Virulence-associated protein A is the target here, and its partner is a 74-residue helical minibinder. The site combines the target's N-terminal loop with neighbouring helices and the turns beside them. Every structure and outcome below is a computer prediction, not a laboratory measurement.

Target sequence: MKTLKMKNPPHPGFSVYVDCLEPHGLSVTEGAKILGVSRSALSHLVNESADLSWDMAIRLAKAFGGTPEGWMRLQFLYDAAQVEERAKKIKVKMFVAGTVSA

Starting binder: MERARELIREIFSRIYKDEEKRERAVRLAVDVLKENLEEPYSDEDVIAFLRRYFSEFSPGGPPKLFLERYVRSR

This is the structural model for those sequences.
Amino acid sequence: MKTLKMKNPPHPGFSVYVDCLEPHGLSVTEGAKILGVSRSALSHLVNESADLSWDMAIRLAKAFGGTPEGWMRLQFLYDAAQVEERAKKIKVKMFVAGTVSA
Amino acid sequence: MERARELIREIFSRIYKDEEKRERAVRLAVDVLKENLEEPYSDEDVIAFLRRYFSEFSPGGPPKLFLERYVRSR
């Protein structure tokens, strides 16, 4: 639908904190209880050291709004921004139809 | 660009309470504005941009609601 370019997307944990916890005055402990996850799991997410999973995206959508796909798009954008660096290190040639590996 | 940054900061002060997180959010929004629109930016251009920005990048909803509340109060 809308496609803004974002070269340096933040880790989705930033959005979880500023959209879900801070506006409601929720601690990580309180947020974890609402989401039905361990405090450690939510802490790692909002400290930007763990990826956003589909399970967590579903929990966020149910508890705080949005859709699971909307939440996972944030993770996708973050991951995609890393791909250029990783691509420089991976050496693979285009497959040409009719070629076979020896 | 200073005018746009000042407007974004003014709007975000109504949305984000934690100063460090607010300034990070301002820097991010300014960067995305520069990546998607060419100068000069009117205030209306910045507000329209922020509607798209929050719609795409704030799935939980509160920032967009605060933006519309700000627009109405001006």
């Amino acid at each position: 639908m809308k496609t803004l370019k974002m070269k340096n997307p933040p880790h989705p944990g930033f959005s979880v904190y500023v959209d879900c916890l801070e506006p409601h005055g929720l601690s990580v402990t309180e947020g974890a209880k609402i989401l039905g996850v361990s405090r450690s799991a939510l802490s790692h997410l909002v400290n930007e050291s763990a990826d956003l999973s589909w399970d967590m995206a579903i929990r966020l959508a149910k508890a705080f709004g949005g859709t699971p796909e909307g939440w996972m798009r944030l993770q996708f954008l973050y991951d995609a921004a890393q791909v250029e660096e990783r691509a420089k290190k991976i050496k693979v040639k285009m497959f040409v139809a009719g070629t076979v590996s020896a | 660009m200073e005018r746009a940054r000042e407007l974004i900061r003014e709007i975000f002060s109504r949305i984000y309470k934690d100063e460090e997180k607010r300034e990070r959010a301002v820097r991010l929004a300014v960067d995305v504005l520069k990546e998607n629109l060419e100068e000069p930016y009117s205030d209306e251009d910045v507000i329209a941009f922020l509607r798209r920005y929050f719609s795409e990048f704030s799935p939980g909803g509160p920032p967009k609601l605060f933006l519309e509340r700000y627009v109405r109060s001006r």

At the outset, the binder's second helix runs from target Phe14 to the N-terminal loop, while its third helix meets target Leu4, Met6 and Leu77. Flanking binder loops reach target Glu22 and Gly66. Each variant is built on the best design so far, which we call the working design.

The first variant, L28Y with G60A, improves predicted binding over the start. In the second helix, Leu28 touched target Met6 and Pro10, whereas Tyr28 lies against Pro10 and Phe14, good partners for an aromatic ring. In the loop after the third helix, Ala60 rests on target Phe64, which glycine only grazed. Binder Tyr53 also picks up target Met6. Either substitution could be responsible, and both are kept.

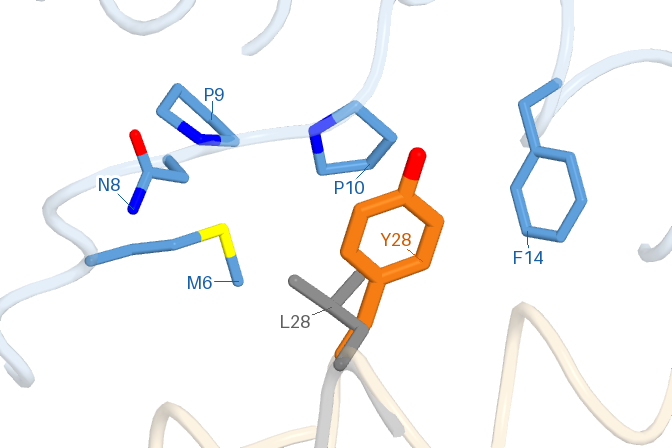
L28Y near target Met6, Pro10 and Phe14, with the old side chain gray, the new one orange and target residues blue. These views use one predicted model apiece and draw its polar contacts as dashes; a bond that most other predictions lack is treated as absent in the text.

The binder bearing P59I and A60E is predicted to engage far less tightly than the working design, and it has no reliable pose. Pro59 had nestled against target Gly70, Trp71 and Leu74, with a backbone hydrogen bond to Gly66. Losing proline's rigidity may hurt, as may placing a charge beside target Phe64.

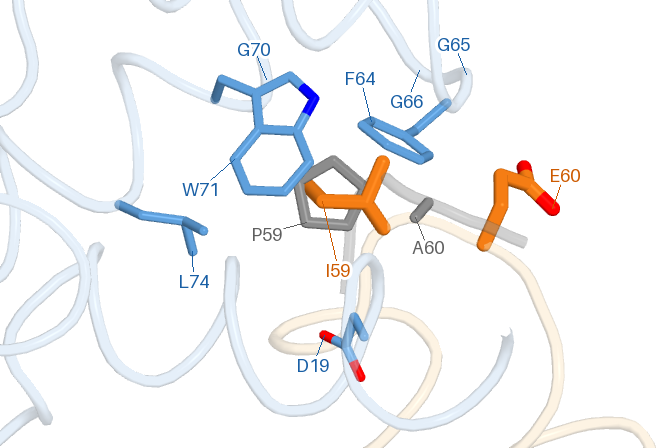
P59I and A60E beside target Phe64, Gly66, Trp71 and Leu74.

Against the same baseline, F57Y lowers predicted affinity. This third-helix ring still touches target Met6 and Leu77, but trades packing against Leu4 for a hydrogen bond to its backbone. In this setting, the polar contact apparently does not repay the lost packing.

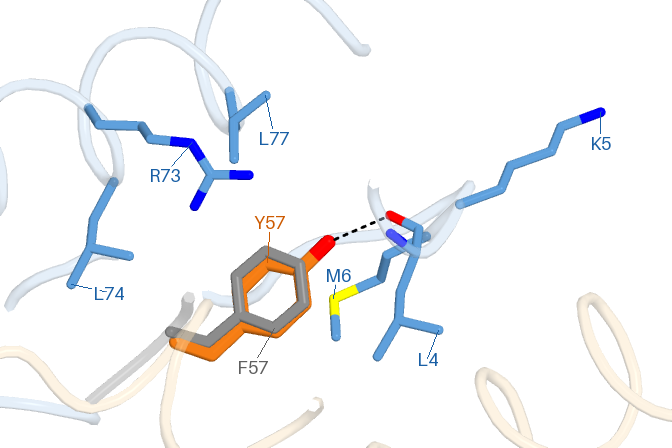
F57Y among target Leu4, Met6 and Leu77.

Modelled binding by the F49V variant surpasses that of the working design, so it is adopted. Phe49, in the third helix, leaned on target Leu4, while valine makes no lasting target contact. Binder Phe57 shifts from target Leu4 to Pro9 and Pro10, binder Tyr28 gains target Met6, and binder Glu56 leaves target Thr3. Removing bulk may let the other rings seat better.

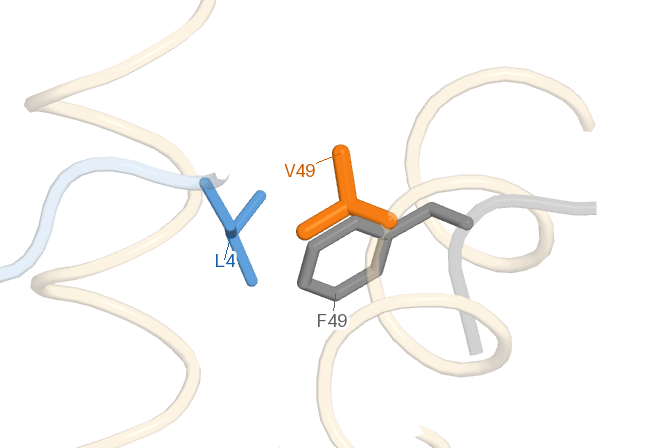
F49V next to target Leu4.

For E56Q, predicted affinity is similar to the working design's. Glutamine preserves this third-helix position's packing and backbone hydrogen bond with target Leu4, but gives up a salt bridge to Arg73. That charge pair seems to add little. Glu56 stays.

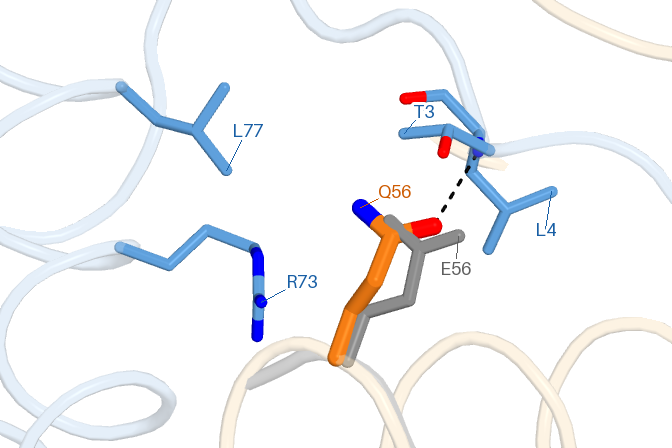
E56Q with target Leu4 and Arg73.

With R52A introduced, computed affinity holds steady. Arg52, also in the third helix, hydrogen-bonded to the backbone of target Lys2. Alanine cannot, though it still touches Leu4, and binder Glu56 moves its packing from target Leu4 to Leu77. The arginine looks dispensable, but with nothing gained it remains.

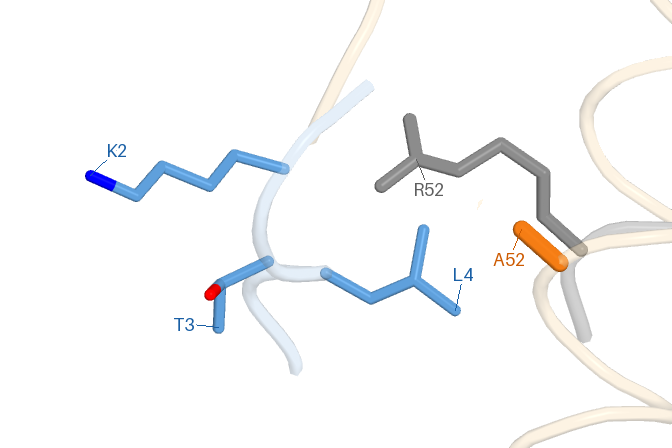
R52A beside target Lys2, Thr3 and Leu4.

Pairing K21Y with Y53L sharply reduces predicted binding and leaves no dependable pose. Lys21, in the second helix, had stretched across target Phe14, Tyr17 and Val18, while Tyr53 in the third touched target Met6. A stiff ring may fit poorly where a flexible chain lay, but the two effects cannot be separated.

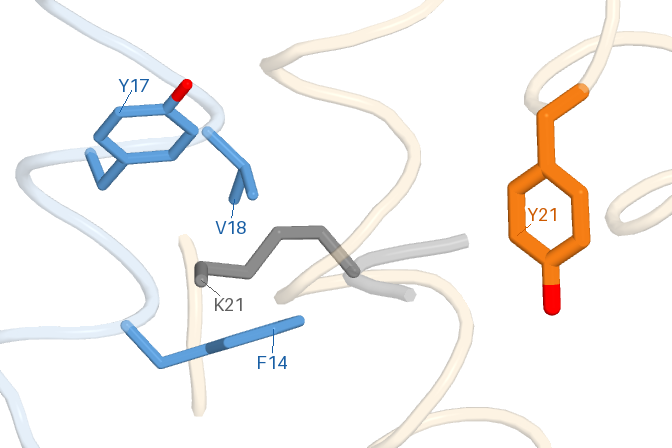
K21Y overlaid on the earlier design's pose, with target Phe14, Tyr17 and Val18.

A binder carrying K17N and E56G is expected to hold the target far less tightly, and its placement is uncertain. Loop residue Lys17 had packing and a backbone hydrogen bond with target Glu22, and binder Glu56 linked target Leu4 and Arg73. Glycine removes that side chain and may loosen the helix, though the asparagine could also contribute.

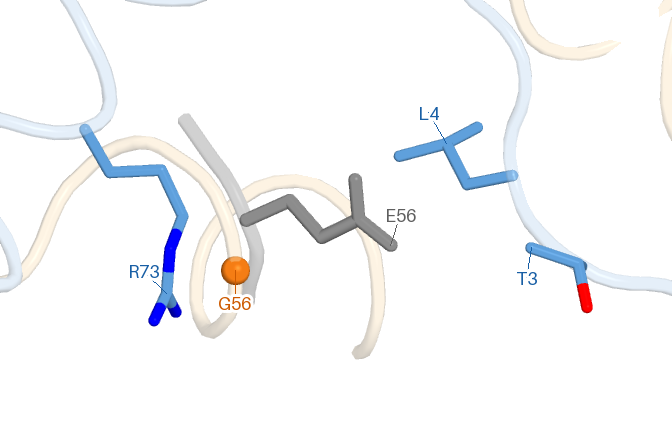
E56G near target Thr3, Leu4 and Arg73.

Relative to the working design, R24P with Y28M greatly lowers predicted affinity. Proline loses the packing of Arg24 against target Phe14 and its salt bridge to Glu48, and probably strains the second helix. Met28 retains target Met6 and Pro10 but also misses Phe14. A new contact between binder Pro62 and target Pro23 does not compensate.

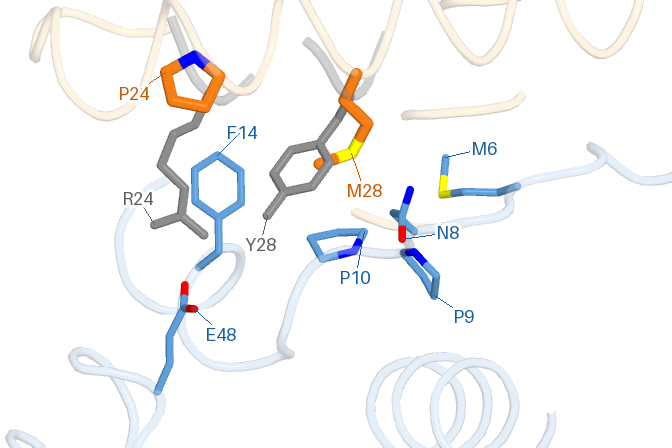
R24P and Y28M with target Met6, Pro10, Phe14 and Glu48.

Computed binding by the D18Q variant trails far behind the working design, with no trustworthy pose. Loop residue Asp18 had a backbone hydrogen bond with target Glu22, which glutamine could in principle keep, so the contacts do not explain the drop. Aspartate may help shape the turn into the second helix.

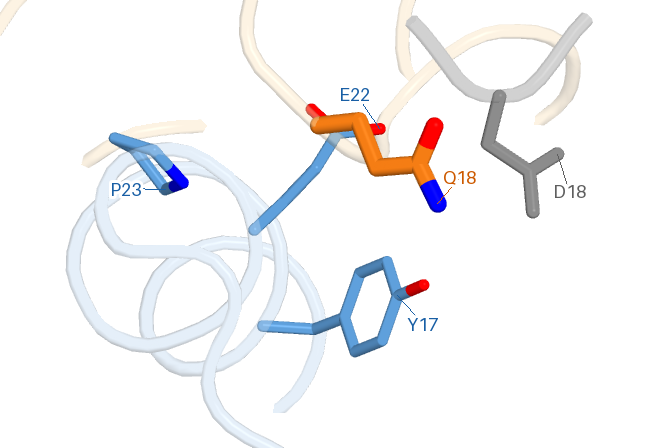
D18Q overlaid on the earlier design's pose, near target Tyr17, Glu22 and Pro23.

For the reversal Y28L, predicted affinity is far lower. Tyrosine spanned target Met6, Pro10 and Phe14, while leucine reaches only Pro10. This isolates position 28 and suggests that the broad ring matters because it bridges the target's loop and adjoining helix.

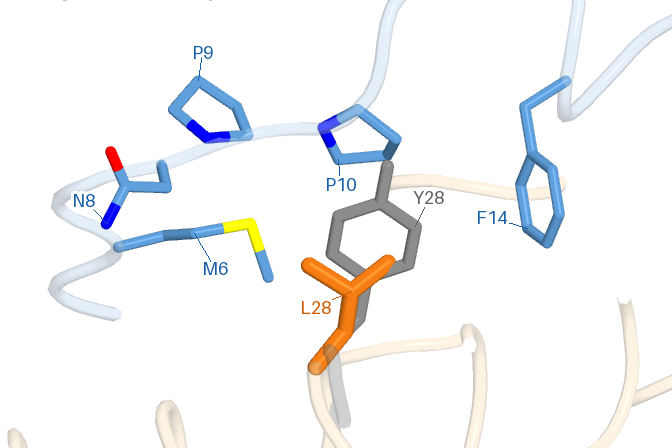
Y28L beside target Met6, Pro10 and Phe14.

With E56M and P59W introduced, modelled affinity falls steeply. Met56 touches target Leu4 and Met6 but lacks glutamate's hydrogen bond and salt bridge. Trp59 lies on target Gly66 and Gly70, without proline's backbone bond or its hold on Trp71 and Leu74. Binder Tyr28 and Phe57 lose contacts too, suggesting that the disturbance spreads.

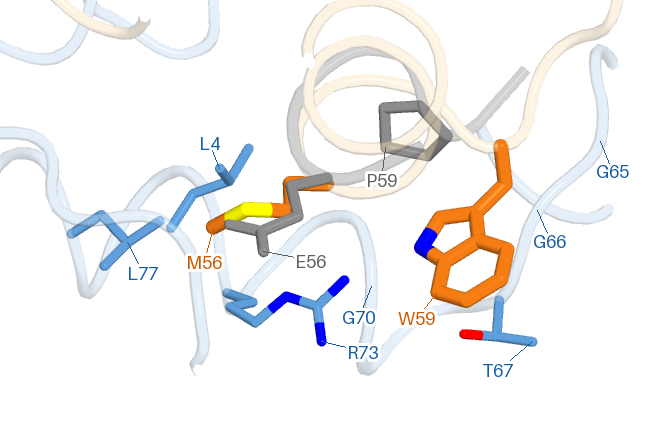
E56M and P59W with target Leu4, Gly66, Gly70 and Arg73.

Combining D18K with A60S greatly reduces predicted binding, and no clear pose emerges. Lysine might seem a natural partner for target Glu22, but Asp18 engaged it through a backbone hydrogen bond. Serine, meanwhile, adds polarity where alanine met target Phe64. Either could be costly, although D18Q already marks position 18 as sensitive.

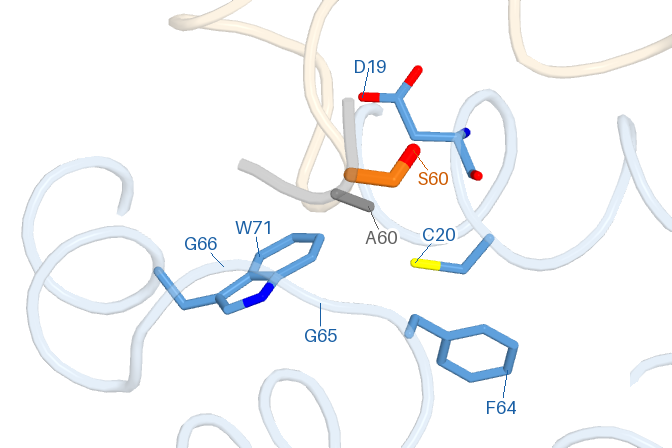
A60S overlaid on the earlier design's pose, near target Asp19, Phe64 and Trp71.

The binder with Y16N and E35D is predicted to engage much less tightly and cannot be placed with confidence. Tyr16, in a loop, had covered target Val18, and Glu35, in the second helix, touched target Lys7 and hydrogen-bonded to its backbone. Both replacements are shorter and may fail to reach.

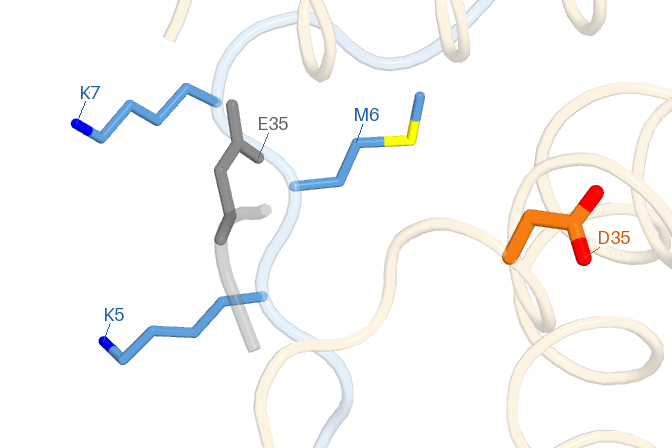
E35D overlaid on the earlier design's pose, beside target Lys5, Met6 and Lys7.

Compared with the working design, S58W lowers computed affinity by a wide margin. The small loop serine hydrogen-bonded to target Asp19, whereas tryptophan spreads over Phe14, Val18 and Asp19. Binder Phe57 loses target Pro9 and Pro10, and binder Val32 loses target Leu4, as though the added bulk pries neighbouring surfaces apart.

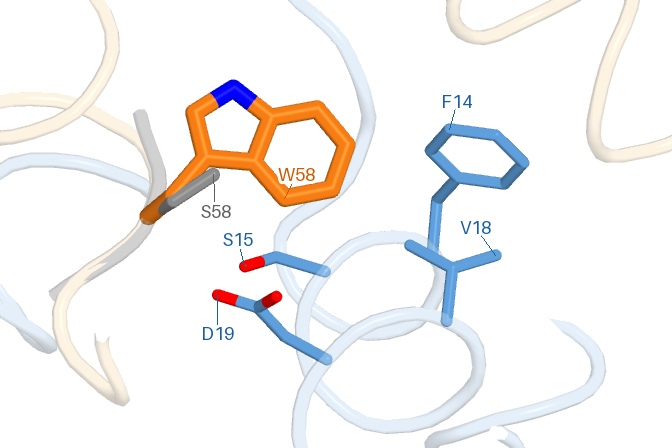
S58W among target Phe14, Ser15, Val18 and Asp19.

Predicted binding by the variant with D18F and F57Y lags far behind, without a credible pose. Phe57 had sat among target Met6, Pro9, Pro10, Leu74 and Leu77, and binder Asp18 beside target Glu22. Every variant replacing Asp18 has fared poorly, which makes it a suspect, but F57Y alone was also unfavorable earlier.

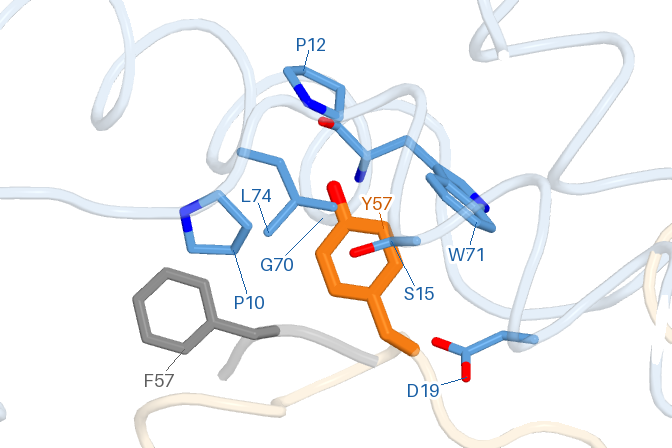
F57Y overlaid on the earlier design's pose, near target Pro10, Ser15 and Leu74.

For V32A with F57Y, predicted affinity is higher, and both join the working design. Ala32, in the second helix, keeps valine's contacts with target Leu4 and Met6. Tyr57 retains target Met6, Pro9, Pro10, Leu77 and a backbone hydrogen bond to Ser15, but not Leu74. Binder Tyr53 gains target Leu4. Smaller residues at 32 and 49 may make room for a tyrosine that was previously a liability, though V32A could supply the gain itself.

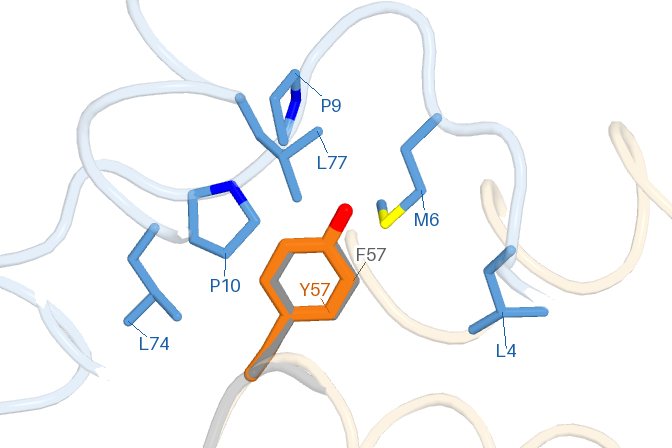
F57Y among target Met6, Pro9, Pro10 and Leu77.

With F54H and E56Q introduced, expected affinity is essentially unchanged, and neither is kept. Position 54, in the third helix, makes no sustained target contact with either side chain. Gln56 again keeps the backbone bond to target Leu4 and loses the Arg73 salt bridge, this time adding contact with Leu77.

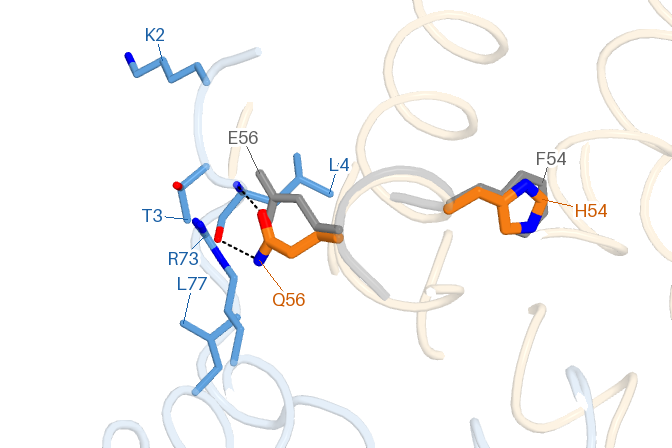
F54H and E56Q with target Thr3, Leu4, Arg73 and Leu77.

The best design overall carries L28Y, V32A, F49V, F57Y and G60A. It is predicted to bind far better than the start, with a confidently modelled interface.

Final binder: MERARELIREIFSRIYKDEEKRERAVRYAVDALKENLEEPYSDEDVIAVLRRYFSEYSPAGPPKLFLERYVRSR

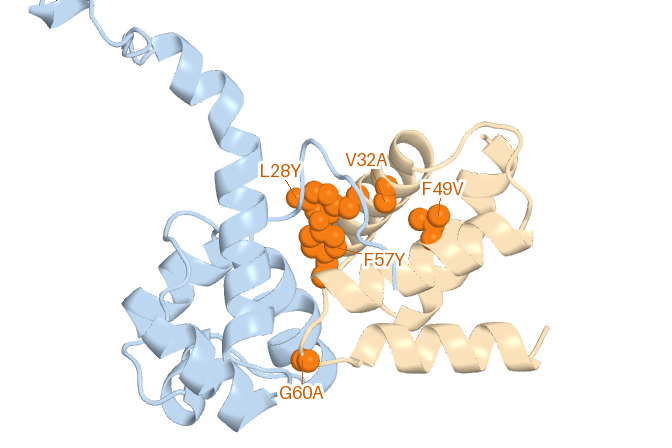
The final complex, with the target pale blue, the binder pale orange and side chains that differ from the start as orange spheres.

For this target, the predictions favor aromatic rings at binder positions 28 and 57, covering the nonpolar patch of target Met6, Pro9, Pro10 and Phe14. The case for Tyr28 is clearest, while the choice of phenylalanine or tyrosine at 57 appears to depend on context. Near target Leu4, they favor modest size: valine at 49 and, alongside Tyr57, alanine at 32. Position 56 does equally well with glutamate or glutamine, both of which hydrogen-bond to the target's backbone, and positions 52 and 54 tolerate the changes tried.

In the binder's loops, the predictions favor keeping Asp18 and the compact run of Ser58, Pro59 and Ala60. Replacing that aspartate or adding bulk to that run is best avoided. Binder Tyr16, Lys17, Lys21, Arg24, Glu35 and Tyr53 are also prudent to keep, though each was changed only in a pair, so their individual importance remains uncertain.